# Fitting a nanobody to the loops and helices of ClpS

How does a binder grip a surface where oily rings, charged side chains and bare backbone lie side by side? Covering the rings gets them out of water, but burying a polar group without a partner carries a cost. That is the problem posed by this site on ClpS, the bacterial adapter protein of the ATP-dependent Clp protease.

Target sequence: MSDPLIPPDGPPDGTTDVKERTETKVKPPSMYRVVLVNDDFTPREFVVYLLVSIFQKNREEAGRIMLTAHQGGKSVVGVYTYDVATSRVDKARKQAVEAGFPLALYTEEV

Starting nanobody (VHH): QVQLVESGGGLVQAGGSLRLSCAASGRTSSLKNAGWFRQAPGKEREFVAVVHFQLPLTDYAHSVKGRFTISRDNAKNTVYLQMNSLKPEDTAVYYCAVIAISRGGRLYAYWGQGTQVTVSS

Computed backbone of the complex, before any changes:
């Protein structure tokens, strides 16, 4: 039995696709979790800056994500499509390296 | 490739001041930032302050903000921590650390040996 992501039915487009059960199976795009890893050198204000500027968090959310990483070693920044997650992680890594901070972020499939 | 020597620690009464110095030598042209950290016996090392060498970016631990000031003298490759209004809970070994960048864009951390600060009540 295939995994049953059942899309809403729509009118046929111009094919004789009507033999599919009322339904074309549409899988949602794979989503990726961005994870922030705590380290001893990256200042809290720089972490908050990146979360606001690159990951579009408000300052309160950014502060909570930063504190969670500080206390637990890691924190989830957000969940994004592949292209968004990788693009934002790459940008954050580049800014961190240019500033001289060993900030680590990674993605993982949800 | 970078050596760090901390100095300026010692014994001081509560309310007093100390100025720590961290002299960097070796391949100092690659340095990007410096920081001060401290570790009291039986506790984990904690962040104190950081200064960036090019950007106007500094940060302080909440427990020291307003009392401690980090600064640098790039001509001398030296980073300072001015500690005012010292409290017994500031007692710790203070470590200087720097982050340098290699030509391949890889970051390396270098640590000093530490200098003891003891604040008596």

Residues are numbered sequentially along each chain, not by an antibody scheme. On ClpS, one stretch of the site runs from loop residues Asp40, Phe41 and Pro43 into helical Arg44, Glu45 and Phe46. The other runs from helical Val97, Glu98 and Ala99 into loop residues Gly100, Phe101 and Pro102. The nanobody meets them with its three CDR loops and some framework.

All structures and changes in binding here come from a prediction model, not from measurement. Every substitution is in the nanobody, and each mutant is built on and compared with the template, the best design up to that point.

## CDR1 and CDR2 along the target backbone

What does N33Y do in CDR1?

Prediction: Affinity falls sharply. The nanobody's Asn33 hydrogen-bonds to the backbone of ClpS Ala99 and Gly100 and lies against Phe101. With tyrosine, the model cannot place the nanobody reliably. A large ring probably lacks room so close to the target's main chain.

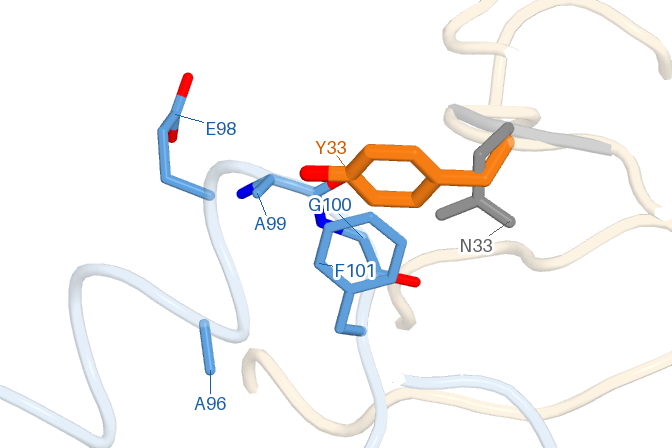
N33Y laid onto the template's pose near ClpS Ala99, Gly100 and Phe101, with the old side chain gray, the new one orange and target residues blue. Throughout, dashed lines are the polar contacts of just the one model drawn; the text counts only contacts that most of the models share.

What happens when T58S removes a methyl group from CDR2?

Prediction: The mutant ranks better and becomes the template. Thr58 only grazes ClpS Glu45, and serine only grazes Pro43. The gains appear next door: the nanobody's Asp59 forms a salt bridge with ClpS Arg44, and its Tyr60 makes a backbone hydrogen bond to the same arginine. Losing the branch may let this strand settle into a better position.

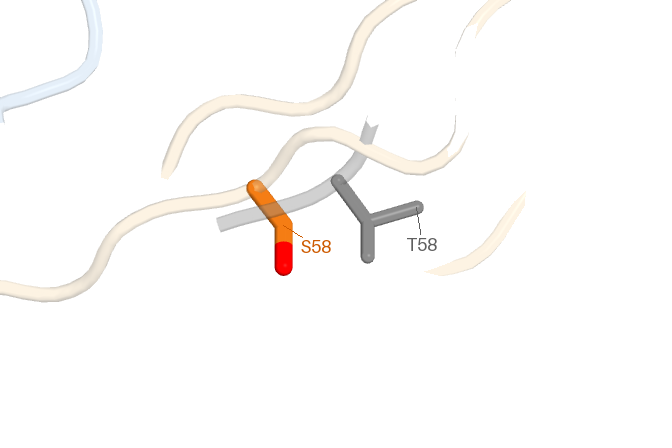
T58S, with no target residue close enough to be drawn.

How does K32F fare in CDR1?

Prediction: It is expected to reduce affinity greatly. Lys32 donates a hydrogen bond to the backbone of ClpS Glu98 and rests on Gly100, whereas the mutant has no dependable binding pose. Carbonyls at the end of a helix welcome a positive donor, which a phenyl ring cannot supply.

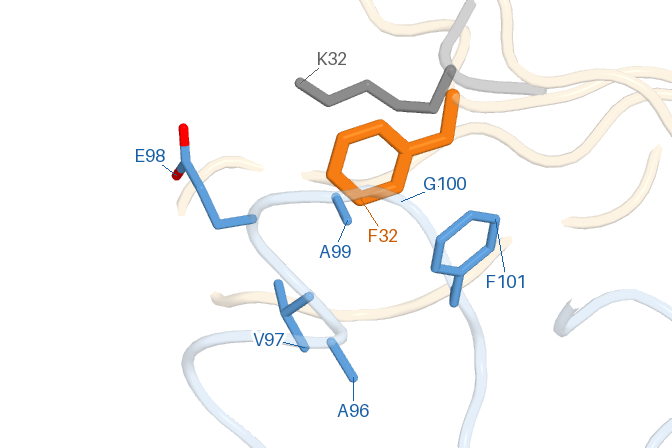
K32F laid onto the template's pose near ClpS Val97, Glu98, Ala99 and Gly100.

What about D59E, which lengthens an acid in CDR2?

Prediction: Affinity drops steeply. The nanobody's Asp59 sits against ClpS Pro43 and Arg44, engaging both the backbone and the charged tip of the arginine. Glutamate keeps the charge, yet the model finds no convincing complex. The extra methylene likely carries the carboxylate past the spot where it can do both jobs.

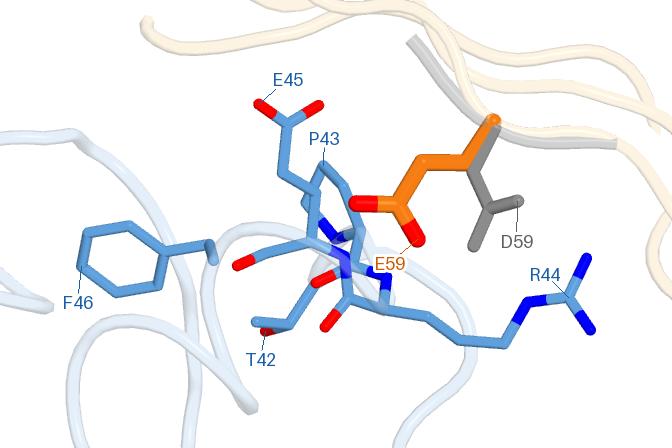
D59E laid onto the template's pose beside ClpS Pro43, Arg44 and Glu45.

## The surfaces around ClpS Phe41 and Phe101

What comes of L57G + I99L, in CDR2 and CDR3?

Prediction: The pair is strongly deleterious. In the template, Leu57 covers ClpS Glu45 and Phe101, while Ile99 leans on ClpS Phe41. The mutant's placement is uncertain. Glycine removes a hydrophobic side chain and leucine reshapes another, and either could be responsible.

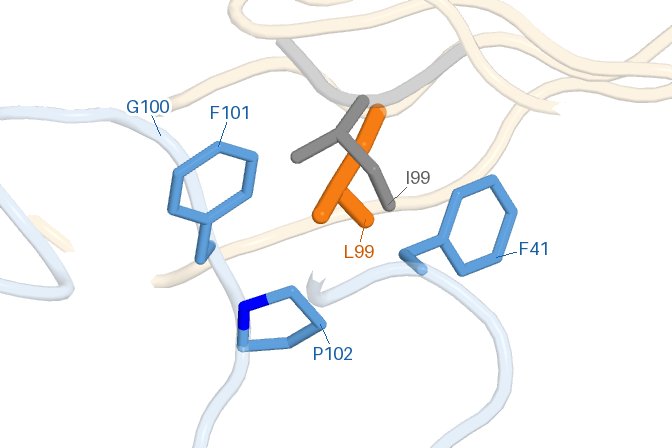
I99L laid onto the template's pose near ClpS Phe41, Gly100, Phe101 and Pro102.

How does A97G + I99L compare with the template?

Prediction: It ranks far worse. The nanobody's Ala97 presses its methyl against ClpS Phe41, a ring that glycine hardly reaches. Leu99 keeps contact with Phe41 and adds ClpS Pro102. A gap beside the ring could explain the loss, but I99L is never tried alone and may contribute.

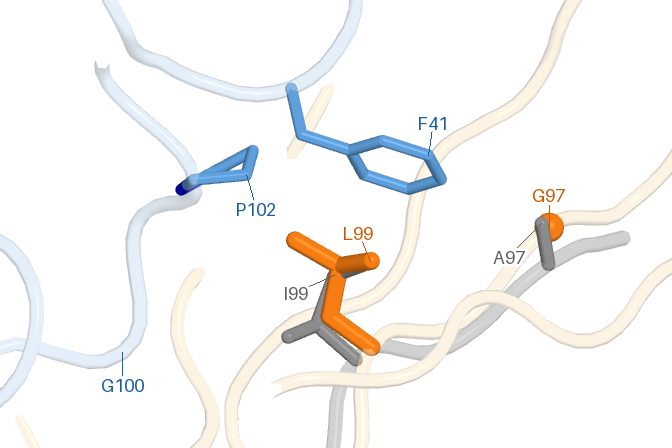
A97G + I99L near ClpS Phe41, Gly100 and Pro102.

What is the effect of a charge in CDR3, through I101E?

Prediction: It diminishes binding. The nanobody's Ile101 just brushes ClpS Val97, and glutamate makes no lasting contact with the target. An acid may be a poor match for an edge formed by a valine and the negatively charged ClpS Glu98.

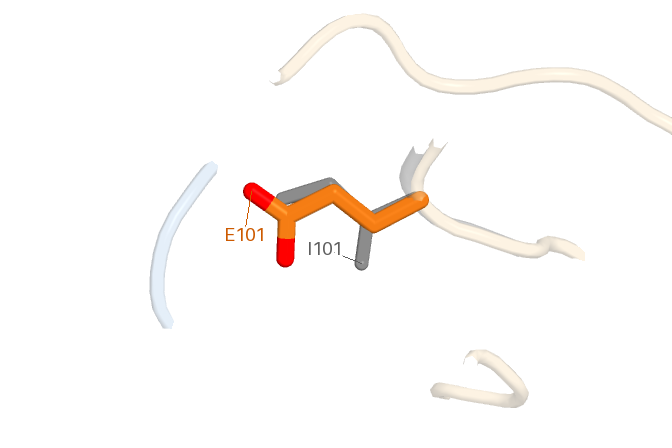
I101E, with the old binder laid onto the new pose and no target residue close enough to be drawn.

What follows from H52W in CDR2?

Prediction: Affinity takes a large fall. His52 hydrogen-bonds to the backbone of ClpS Ala99 and nestles against Ala99 and Phe101. Tryptophan leaves the model without a trustworthy pose. It also has a ring NH, but the larger indole probably cannot present it in the same place.

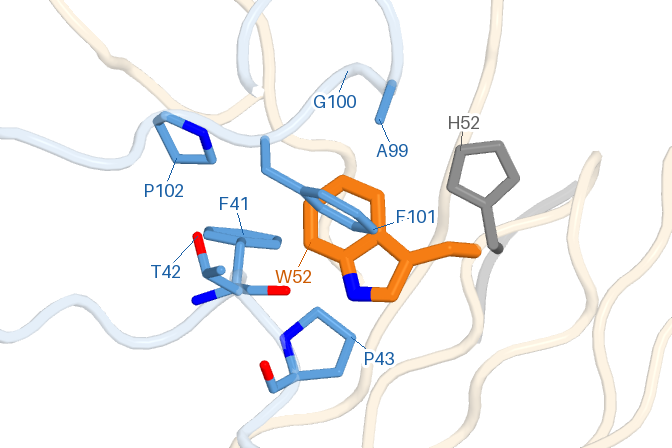
H52W laid onto the template's pose near ClpS Pro43, Ala99, Gly100 and Phe101.

## CDR2 at ClpS Arg44, and the neighboring loops

How does CDR2 respond to L57Y + D59L?

Prediction: The combination is expected to weaken binding severely, and no clear docking emerges. Tyrosine adds bulk where Leu57 meets ClpS Glu45 and Phe101. Leucine at 59 can form neither of aspartate's polar bonds to ClpS Arg44. Both are plausible causes, and this mutant cannot separate them.

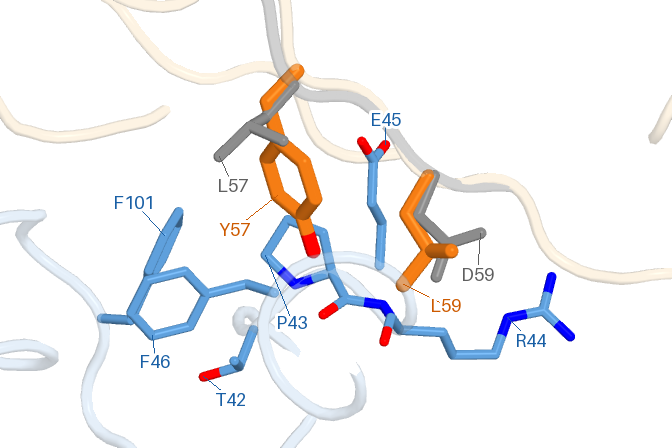
L57Y + D59L laid onto the template's pose near ClpS Pro43, Arg44, Glu45 and Phe101.

And D59V on its own?

Prediction: This mutant ranks much worse, again with an unresolved pose. Valine is compact and could in principle sit against ClpS Pro43, but it offers nothing to the charge or backbone of Arg44. Together with D59E, this suggests that the position needs both the right length and the right polarity.

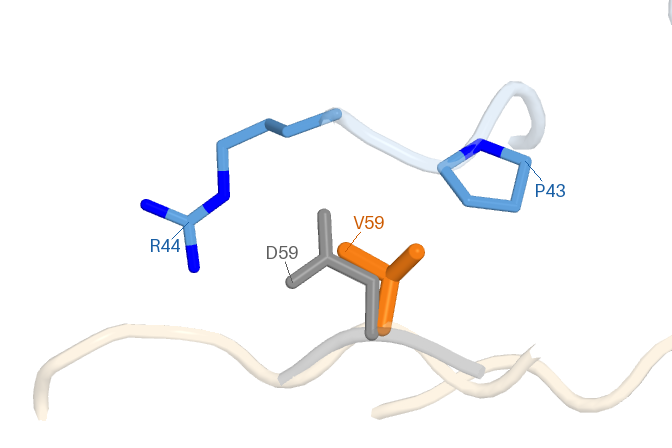
D59V laid onto the template's pose beside ClpS Pro43 and Arg44.

What does N33F do in CDR1?

Prediction: Binding is greatly diminished. In the current template, Asn33 bonds to the backbone of ClpS Gly100 and contacts Phe101. Phenylalanine, like tyrosine, yields no reliable complex. Dropping the hydroxyl does not help, which points to the bulk of the ring.

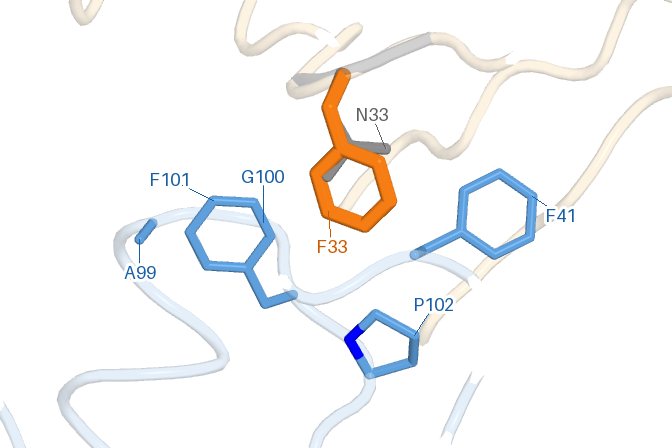
N33F laid onto the template's pose near ClpS Phe41, Ala99, Gly100 and Phe101.

Where does L57P + I101V rank?

Prediction: Far below the template, with no settled pose. Proline replaces the leucine covering ClpS Glu45 and Phe101 and constrains the CDR2 backbone. Valine shortens a CDR3 residue that only skims ClpS Val97. Position 57 is the likelier culprit, though every substitution tried there has come with a second one.

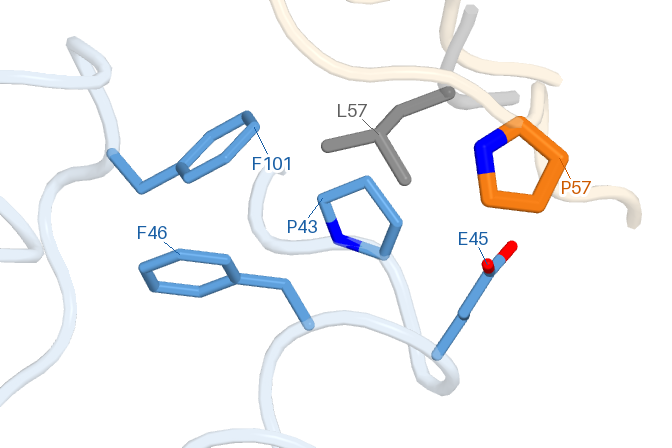
L57P laid onto the template's pose near ClpS Pro43, Glu45, Phe46 and Phe101.

## CDR3 and CDR1 over the hydrophobic patch

What happens with I99R in CDR3?

Prediction: Affinity falls a long way. Arginine keeps isoleucine's contact with ClpS Phe41 and extends to Pro102. The nanobody's Asn33 also gains a hydrogen bond to the backbone of ClpS Ala99, and its Ile101 closes on ClpS Val97. These added contacts do not explain the loss. One possibility is the cost of putting a charge among nonpolar rings.

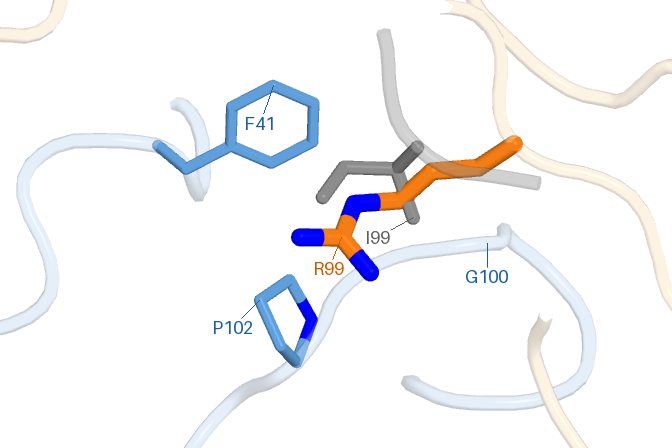
I99R near ClpS Phe41, Gly100 and Pro102.

What about two leucines in CDR3, I101L + A109L?

Prediction: The pair boosts binding and is carried forward. Ala109 has no steady hold on the target, whereas Leu109 reaches ClpS Phe41. Leu101 stays peripheral, lightly touching ClpS Val97 and Glu98. Elsewhere, the nanobody's Lys32 gains contact with ClpS Ala99, and its Ile99 with ClpS Pro102. Fuller burial of Phe41 is an appealing explanation, but neither substitution is tested alone.

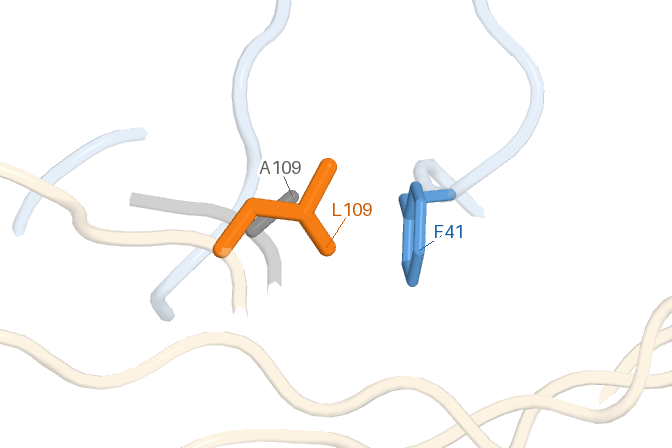
A109L beside ClpS Phe41.

How does N33V fare on this template?

Prediction: It is beneficial, and the mutant becomes the new template. Valine gives up asparagine's hydrogen bond to the backbone of ClpS Gly100 and instead fits against Gly100 and Phe101. The nanobody's Leu101 also settles onto ClpS Glu98. The hydrogen bond appears dispensable here, and the contrast with the two aromatics suggests a snug space suited to a small nonpolar group.

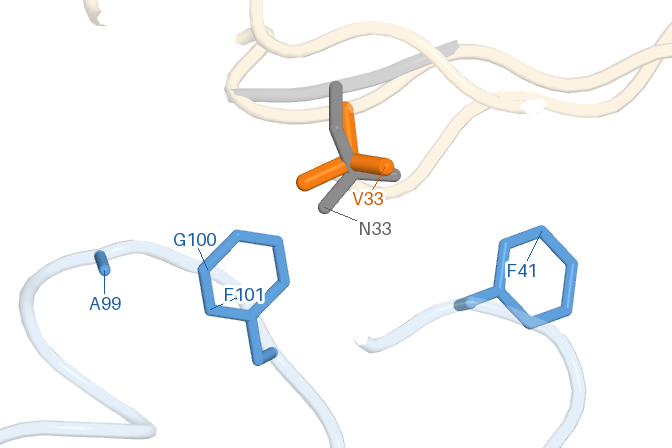
N33V near ClpS Phe41, Ala99, Gly100 and Phe101.

## The CDR2 strand and the base of CDR3

What is the effect of D59I?

Prediction: Affinity declines drastically, and the model cannot dock the mutant with confidence. Asp59 still holds ClpS Arg44 by a salt bridge and a backbone hydrogen bond, and isoleucine can make neither. As with valine, hydrophobic surface seems no substitute for a well-placed carboxylate.

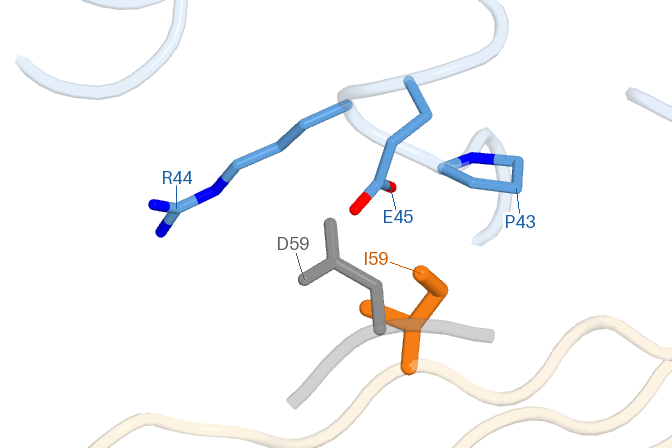
D59I laid onto the template's pose beside ClpS Pro43, Arg44 and Glu45.

What comes of S58D + A97Y?

Prediction: The mutant ranks far worse. Aspartate loses serine's faint contact with ClpS Pro43. Tyrosine meets ClpS Val97 in place of Phe41, and the nanobody shifts. Its Val33 leaves ClpS Gly100, its Phe47 leaves Asp40, and its Val50 leaves Phe41. A ring in alanine's small space could force that movement, although the new acid may share the blame.

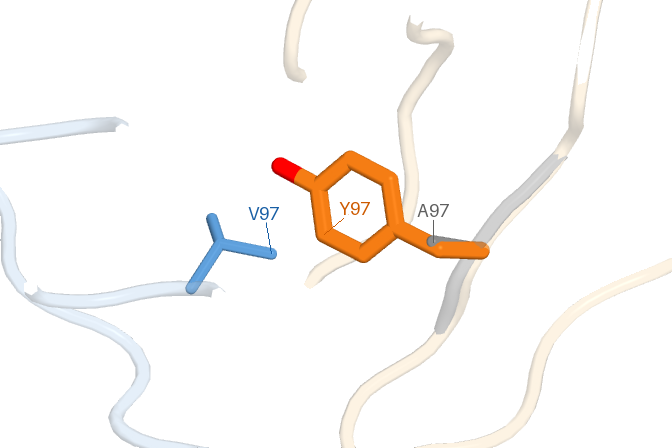
A97Y near ClpS Val97, with the old binder laid onto the new pose.

## The assembled interface

The best design carries N33V + T58S + I101L + A109L. It ranks far better than the starting nanobody, and its predicted interface is confident.

Final sequence: QVQLVESGGGLVQAGGSLRLSCAASGRTSSLKVAGWFRQAPGKEREFVAVVHFQLPLSDYAHSVKGRFTISRDNAKNTVYLQMNSLKPEDTAVYYCAVIALSRGGRLYLYWGQGTQVTVSS

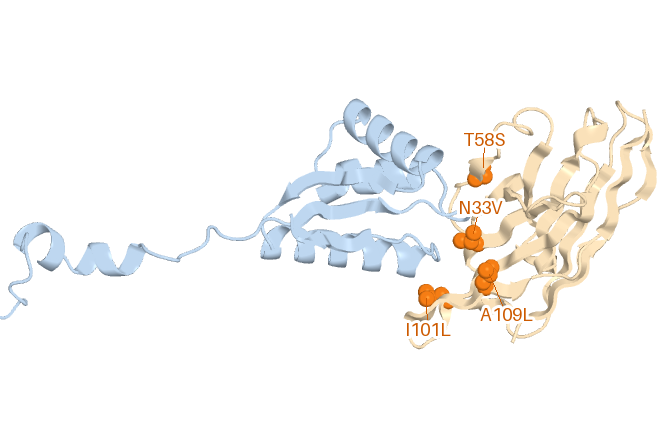
The final complex, with ClpS pale blue, the nanobody pale orange and side chains that differ from the start shown as orange spheres.

## What ClpS wants from a binder

The predictions favor close nonpolar packing around ClpS Phe41, supplied by the nanobody's Phe37, Val50, Ala97, Ile99 and Leu109. They favor similar cover for ClpS Gly100, Phe101 and Pro102, shared among a small Val33, Leu57 and Leu107. The case for leucine at nanobody positions 57, 101 and 109, and for alanine at 97, rests on contacts and paired substitutions, so it is less certain.

Polar groups are favored where they fit precisely. The nanobody's Lys32 and His52 bond to the backbone of ClpS Glu98 and Ala99, respectively. Its Asp59, with a small serine beside it, engages both the backbone and the charge of ClpS Arg44, and Tyr60 adds a backbone hydrogen bond.

On the nanobody, the predictions argue against aromatic rings at 32 and 33, tryptophan at 52, arginine at 99, glutamate at 101, and either a longer acid or a hydrophobic side chain at 59. They favor compact hydrophobic groups over the target's rings, with a short acid held against its Arg44.